# Fitting an antibody to a Spo0E-like protein

How can an antibody grip a surface that mixes greasy side chains with charged and polar ones? This site, built from helices and a connecting loop, poses that problem: hydrocarbon needs close-fitting cover, while buried polar groups need partners. The target is the Spo0E-like sporulation regulatory protein of Metabacillus sediminilitoris.

Target sequence: MILRGILKLSNKIDAHRQDIPTLVQNKGISHPDVITTTQKLSEEIEIMQHIIDSIQSIKNNHTRKSDNESLKQDLRNINKYR

Starting antibody Fv: VH: DVQLQESGPSLVKPSQTLSLTCSVTGDSRKVAIWSWIRKFPGNRLEYMGFVTVDGLTSYNPSLKSRISITRDTSKNQYYLDLNSVTTEDTATYYCANIPFDYWGQGTLVTVSA VL: DIVLTQSPATLSVTPGNSVSLSCRASQSVGTSLHWYQQKSHESPRLLIKYASELQSGIPSRFSGSGSGTDFTLSINSVETEDFGMYFCQQTVGLTATFGGGTKLEIK

A model of the two together, with the target as the first chain:
Amino acid sequence: MILRGILKLSNKIDAHRQDIPTLVQNKGISHPDVITTTQKLSEEIEIMQHIIDSIQSIKNNHTRKSDNESLKQDLRNINKYR
Amino acid sequence: DVQLQESGPSLVKPSQTLSLTCSVTGDSRKVAIWSWIRKFPGNRLEYMGFVTVDGLTSYNPSLKSRISITRDTSKNQYYLDLNSVTTEDTATYYCANIPFDYWGQGTLVTVSA
Amino acid sequence: DIVLTQSPATLSVTPGNSVSLSCRASQSVGTSLHWYQQKSHESPRLLIKYASELQSGIPSRFSGSGSGTDFTLSINSVETEDFGMYFCQQTVGLTATFGGGTKLEIK
Repeated sequence: MILRGILKLSNKIDAHRQDIPTLVQNKGISHPDVITTTQKLSEEIEIMQHIIDSIQSIKNNHTRKSDNESLKQDLRNINKYR
Repeated sequence: DVQLQESGPSLVKPSQTLSLTCSVTGDSRKVAIWSWIRKFPGNRLEYMGFVTVDGLTSYNPSLKSRISITRDTSKNQYYLDLNSVTTEDTATYYCANIPFDYWGQGTLVTVSA
Repeated sequence: DIVLTQSPATLSVTPGNSVSLSCRASQSVGTSLHWYQQKSHESPRLLIKYASELQSGIPSRFSGSGSGTDFTLSINSVETEDFGMYFCQQTVGLTATFGGGTKLEIK
């Protein structure tokens, strides 16, 4: 549920990041499609950073063992966007 | 709204690295591409390059390997390093978003012995 | 490199009169040309984007036209707060280029 949502967000981030250089080259840096795509990427990264911060807060203060193993896997998938 | 503020030294010696910071406050979600522009004596504006929130950069070829634009998203700060400066690099330096609708106030940097 | 040539370099006008500022590109920029105002000791302010789109918050006395290589910024009934520098900018591809500017001054 939350893990599946994190993976979907990671895939959106990857897709938008891969699209931006081509959009800039083809349409110019100020084109509305470039601006819109980079704004979506910025929002997705902000949400992901909030999730990472929340996971680290839970890890530092109090975590159950089963929650900890699930969080470790998600952290590996997320850290490539830091 | 979004507010941009440049900071850094106002005097740099030739051959040194000019280092500036752009600090962003307010609704930073509305801006995702950050650029540096400079204005030379005589009112000539030069676009220097950009960085995205995820670290993708692009630089004006006229600056080649002398320029580096980096970021720290946890601090909402964006940085300019310009290496091996000469007196020709004396200018007012601005940070701005792309599509250039938010600008900092500008900071004058003088390169002098 | 794309060169933007602005003319005239200086334009003297009495408040209330209308003016036009020219920007010419060395090669086609389509409609990826933008106009900025910069008053003394201020940062540039975006006026017109994509040749003719008025930026939010800019008075309707400002307008832009053109495409390709020839562009015009028009100011109907110039007001005293309009004096200052005006720059055009192209954003084709990865690098922006600014024109040399037109100074609008009181006559």

HC marks heavy-chain residues and LC light-chain residues, numbered sequentially along each chain; unmarked residues belong to the target. Every structure and every change in binding here is computed, not measured. Each mutant is made from, and compared with, the best design so far.

## Mutant 1

Q: HC Val31, in CDR-H1, has no steady target contact. What does HC Val31Ile do?

A: The replacement is predicted to be tolerated, but is not kept. The isoleucine finds no steady partner either, and the backbone hydrogen bond between LC Gly93 and Ile29 disappears.

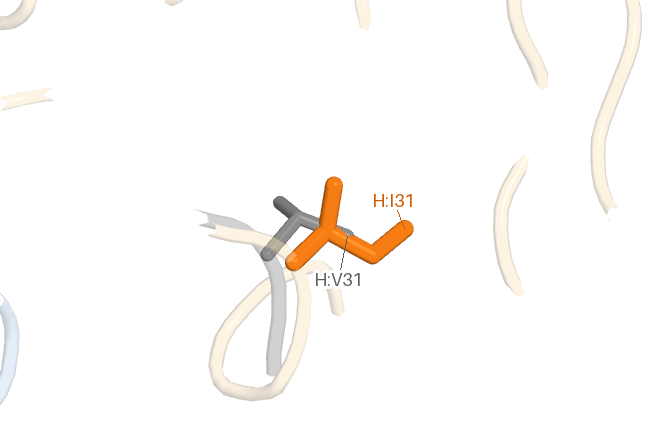
HC Val31Ile, with no target residue near enough to draw; close-ups show old side chains gray, new ones orange and target residues blue. Each close-up shows one of several predicted models, with close polar atoms joined by dashes; only those that persist from model to model count as bonds in the text.

## Mutant 2

Q: HC Ile98, in CDR-H3, rests on Ile29. LC Tyr50, in CDR-L2, lies against Pro32 and hydrogen-bonds to the Ser30 and His31 backbone. How does HC Ile98Trp + LC Tyr50Phe fare?

A: It ranks lower, with no reliable binding geometry. Added bulk or the missing hydroxyl could be responsible.

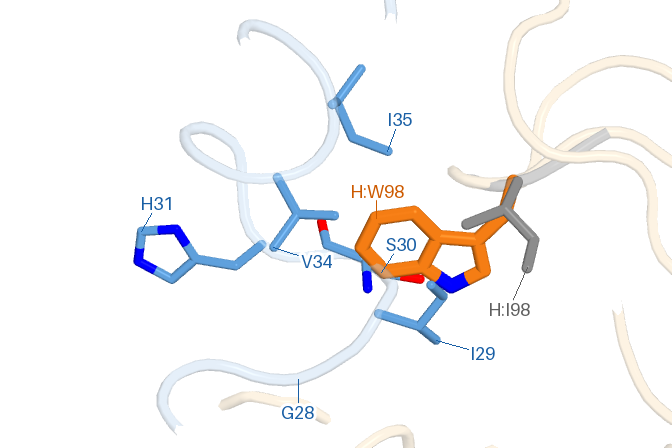
HC Ile98Trp, laid onto the earlier design's pose, near Ile29, Ser30 and Ile35.

## Mutant 3

Q: HC Ile33, in CDR-H1, packs against Thr38. What about its isomer, in HC Ile33Leu?

A: This is predicted to strengthen binding and is kept. Leucine still meets Thr38, while HC Phe50 gains Val24 and HC Leu56 gains Arg17, although the LC Gly93 bond to Ile29 is lost. Shifting the branch point may let neighboring residues settle closer.

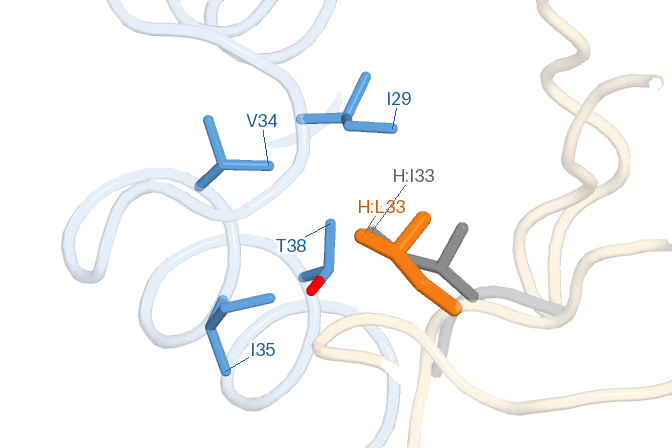
HC Ile33Leu beside Ile29, Val34, Ile35 and Thr38.

## Mutant 4

Q: HC Leu33 touches Thr38, and HC Ile98 touches Ile29. What follows from HC Leu33Trp + HC Ile98Leu?

A: The pair scores far below the best design so far. Its placement is uncertain; crowding by tryptophan is plausible, but neither replacement is isolated.

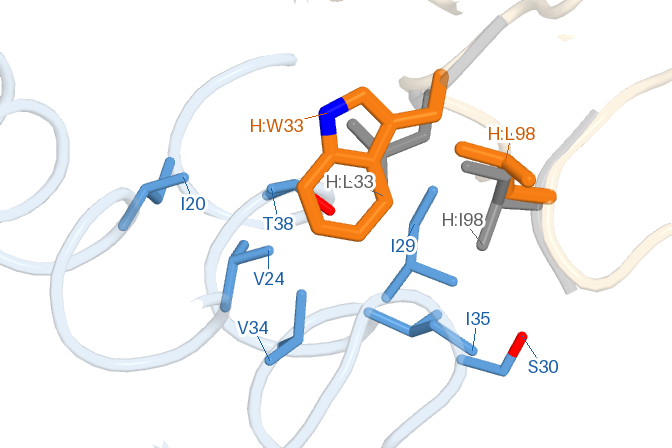
HC Leu33Trp + HC Ile98Leu near Ile29, Ile35 and Thr38.

## Mutant 5

Q: HC Phe50, in CDR-H2, covers Val24 and Ile29. Does HC Phe50Tyr matter?

A: It ranks about level and is set aside. Tyrosine retains Ile29 but loses Val24, and its hydroxyl finds no target partner.

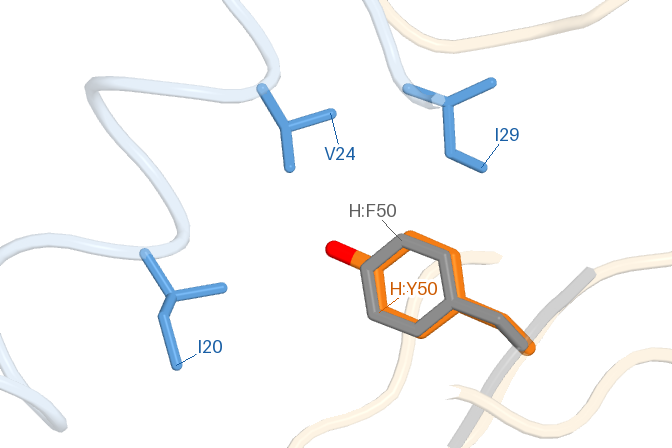
HC Phe50Tyr with Ile20, Val24 and Ile29.

## Mutant 6

Q: HC Ala32 sits against Thr38 and Gln39, and HC Phe50 against Val24 and Ile29. How does HC Ala32Tyr + HC Phe50Leu compare?

A: The combination is predicted to be damaging, and no trustworthy pose emerges. Tyrosine may not fit so near the helix, or leucine may leave a gap.

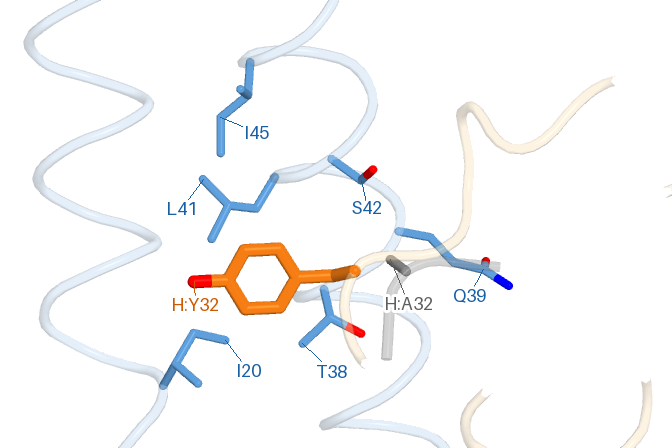
HC Ala32Tyr near Thr38, Gln39 and Ser42.

## Mutant 7

Q: HC Leu33 contacts Thr38, while LC Tyr50 bonds to the Ser30 and His31 backbone and meets Pro32. What happens with HC Leu33Asp + LC Tyr50Asp?

A: It ranks much lower, and the model cannot place it confidently. Stripping water from carboxylates without offering positive partners is a likely cost at either position.

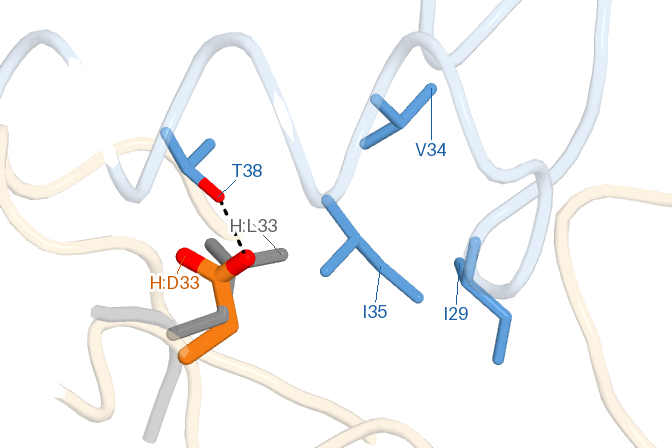
HC Leu33Asp among Ile29, Val34, Ile35 and Thr38.

## Mutant 8

Q: HC Leu56, in CDR-H2, leans on Arg17 and Ile20; LC Val92, in CDR-L3, has no steady partner. What does HC Leu56Met + LC Val92Thr do?

A: The pair is predicted to be advantageous, and both carry forward. Methionine holds the same contacts, threonine grazes Lys27 and Gly28, and the LC Gly93 bond to Ile29 returns. Flexible packing or a better-seated CDR-L3 could explain the gain.

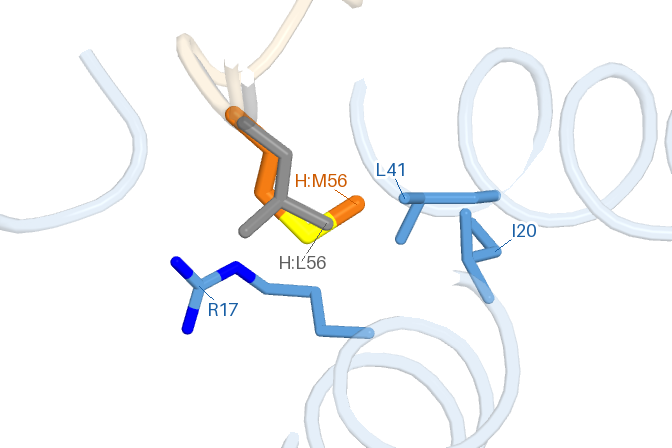
HC Leu56Met beside Arg17, Ile20 and Leu41.

## Mutant 9

Q: LC Tyr50 hydrogen-bonds to the Ser30 and His31 backbone, and LC Gly93 to that of Ile29. How does LC Tyr50His + LC Gly93Thr rank?

A: It ranks lower. Histidine only brushes Ser30 and Pro32, and threonine makes no lasting contact. A looser hold on the target loop is the likely cause.

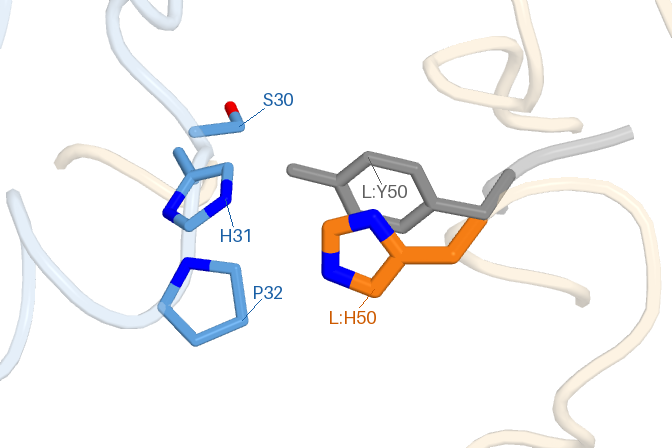
LC Tyr50His with Ser30, His31 and Pro32.

## Mutant 10

Q: HC Asp54, in CDR-H2, forms a salt bridge with Arg17 and touches Leu41 and Ile45. HC Phe100, in CDR-H3, meets Ile29. What about HC Asp54Tyr + HC Phe100Gly?

A: This is predicted to weaken binding greatly, leaving no dependable pose. A charge pair and an aromatic contact go together, so either loss could dominate.

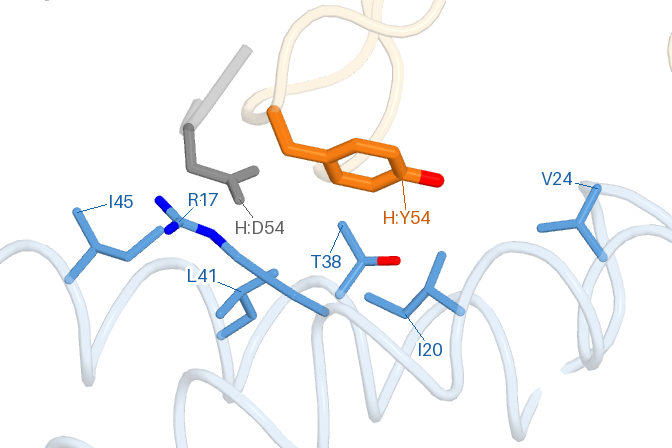
HC Asp54Tyr near Arg17, Leu41 and Ile45.

## Mutant 11

Q: LC Leu94, in CDR-L3, lies on Val24 and Gln25. What does LC Leu94Trp change?

A: It scores above the best design so far and is adopted. Tryptophan spans Pro21 and Val24 and hydrogen-bonds to Gln25, although HC Tyr47 loses Ile29. A broad ring with a hydrogen-bond donor seems to suit this partly polar patch.

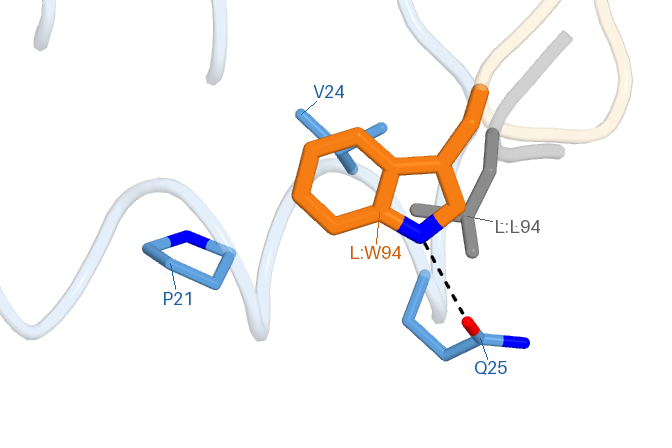
LC Leu94Trp with Pro21, Val24 and Gln25.

## Mutant 12

Q: HC Leu33 rests on Thr38. How does HC Leu33Tyr fare?

A: The mutant ranks lower. Yet tyrosine reaches Ile29 and Val34 as well as Thr38, HC Lys30 bonds to Gln39, and HC Asp54 gains Leu41, while HC Met56 loses Pro21. These contacts do not explain the drop; the ring may fit awkwardly.

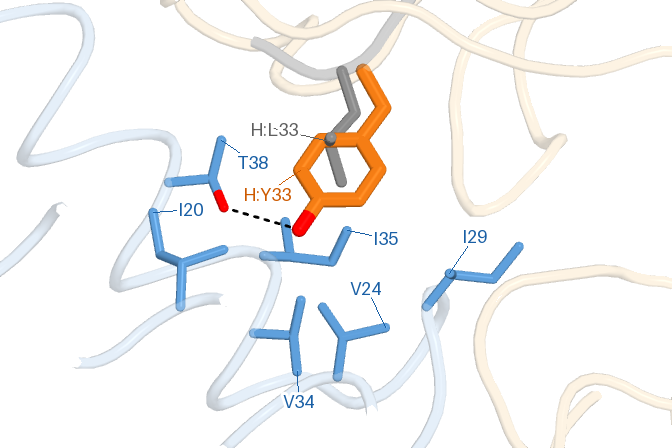
HC Leu33Tyr near Ile29, Val34 and Thr38.

## Mutant 13

Q: HC Ala32 touches Thr38 and Gln39; LC Tyr50 meets Pro32 and bonds to the Ser30 and His31 backbone. What results from HC Ala32Gly + LC Tyr50Arg?

A: Predicted binding strengthens, and both are retained. Glycine skims Thr38, Gln39 and Ser42, and arginine lies on Pro32 without tyrosine's hydrogen bonds. HC Arg29 gains Glu46, the HC Lys30 backbone bonds to Gln39, and HC Tyr47 regains Ile29, while HC Asp54 loses its packing against Arg17. CDR-H1 may sit closer to the helix, but neither replacement can be credited alone.

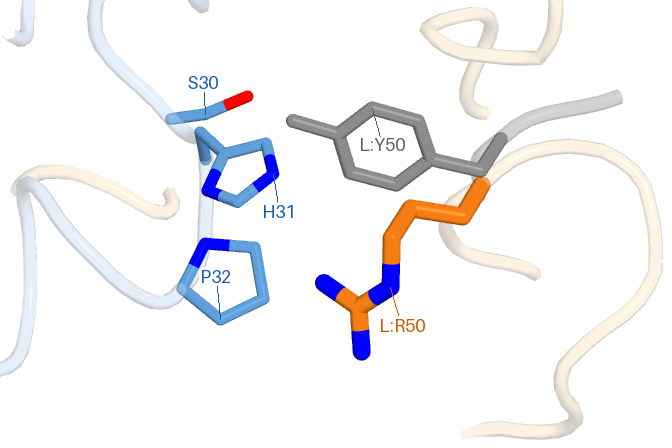
LC Tyr50Arg beside Ser30, His31 and Pro32.

## Mutant 14

Q: HC Ser28, in CDR-H1, grazes Ser42. LC Thr91, in CDR-L3, nestles against Ile29 and Ser30, hydrogen-bonding to the latter. How does HC Ser28His + LC Thr91Tyr compare?

A: It scores below the best design so far. Histidine brushes Glu46; tyrosine contacts Gly28 and Ser30 and makes a backbone bond with Ile29. However, Ser30 loses its bonds to LC Thr91 and LC His34, and HC Phe100 leaves Ile29, suggesting that the ring disturbs the loop's fit.

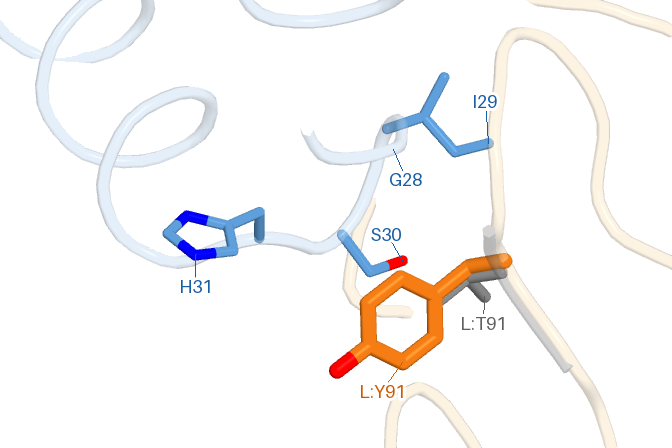
LC Thr91Tyr near Gly28, Ile29, Ser30 and His31.

## Mutant 15

Q: HC Ile98 packs against Ile29 and Ser30. What does HC Ile98Trp do alone?

A: It is predicted to be severely damaging, with no credible pose. Tryptophan is probably too large here, which may also account for mutant 2.

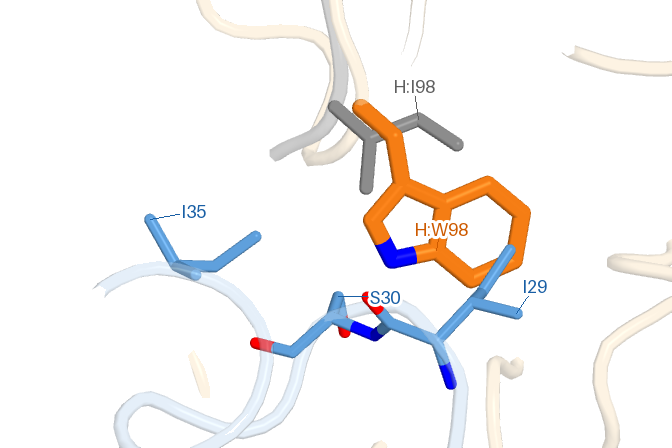
HC Ile98Trp, laid onto the earlier design's pose, with Ile29, Ser30 and Ile35.

## Mutant 16

Q: HC Leu33 contacts Thr38, and LC Thr95, in CDR-L3, lightly touches Ile29. What about HC Leu33Asn + LC Thr95Met?

A: The pair ranks far lower. Both positions keep their partners, while HC Val53 gains Thr38 and HC Asp54 loses Ile45. Such modest shifts hardly explain the fall; burying a polar amide may be costly, though methionine could contribute.

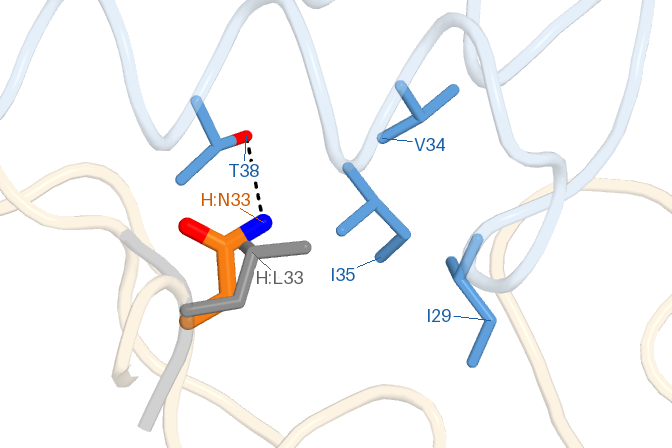
HC Leu33Asn among Ile29, Val34, Ile35 and Thr38.

## Mutant 17

Q: HC Arg29 lies against Glu46 and bonds through its backbone to Ser42; LC Gly93 bonds backbone to backbone with Ile29. How does HC Arg29Ser + LC Gly93Asn fare?

A: It is predicted to be tolerated, and is not adopted. Both backbone bonds survive, plausibly because they need no particular side chain. The Glu46 contact goes, perhaps offset by HC Asp54 packing on Arg17 and a backbone bond between LC Thr92 and Gly28.

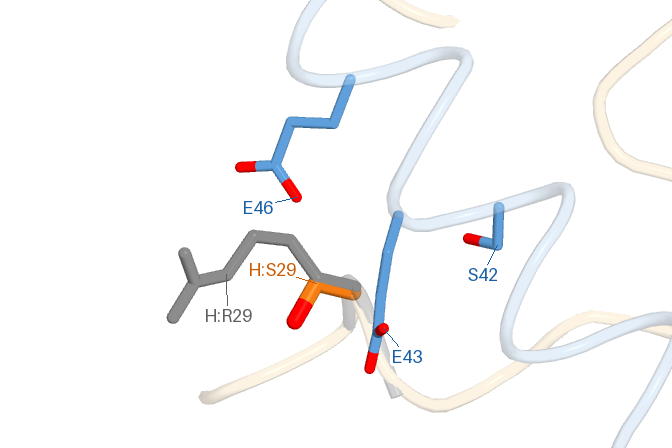
HC Arg29Ser near Ser42, Glu43 and Glu46.

## What this target wants

The best design overall is mutant 13, carrying HC Ala32Gly + HC Ile33Leu + HC Leu56Met + LC Tyr50Arg + LC Val92Thr + LC Leu94Trp. It ranks far higher than the start, and its interface is predicted with confidence.

Final sequence: VH: DVQLQESGPSLVKPSQTLSLTCSVTGDSRKVGLWSWIRKFPGNRLEYMGFVTVDGMTSYNPSLKSRISITRDTSKNQYYLDLNSVTTEDTATYYCANIPFDYWGQGTLVTVSA VL: DIVLTQSPATLSVTPGNSVSLSCRASQSVGTSLHWYQQKSHESPRLLIKRASELQSGIPSRFSGSGSGTDFTLSINSVETEDFGMYFCQQTTGWTATFGGGTKLEIK

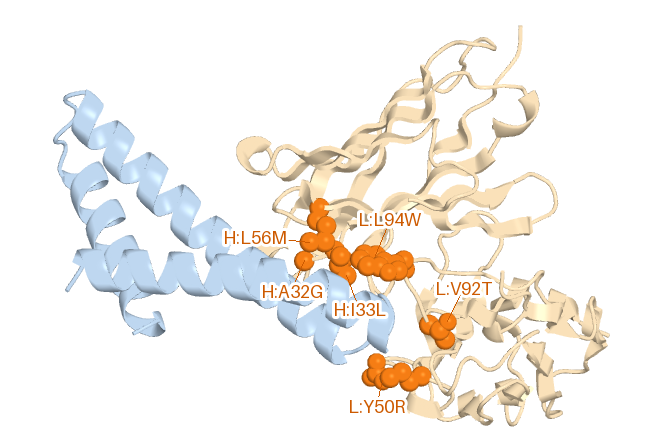
The whole final complex, target pale blue and binder pale orange, with side chains that differ from the start as orange spheres.

The predictions favor enclosing the target loop. HC Tyr47, HC Ile98 and HC Phe100 give Ile29 hydrophobic cover, the LC Gly93 backbone bonds to it, and LC Thr91 and LC His34 supply polar partners for Ser30.

Along the helices, they favor leucine at HC 33 against Thr38 and tryptophan at LC 94 across Pro21, Val24 and Gln25. The acidic HC Asp54 pairs with Arg17, and the CDR-H1 backbone bonds to Gln39 and Ser42. Glycine at HC 32 with arginine at LC 50, and methionine at HC 56 with threonine at LC 92, are supported only as pairs.

The predictions most clearly disfavor tryptophan at HC 98 and tyrosine at HC 33. Evidence from combined replacements also cautions against polar residues at HC 33, large rings at HC 32 or LC 91, and removing HC Asp54 and HC Phe100 together.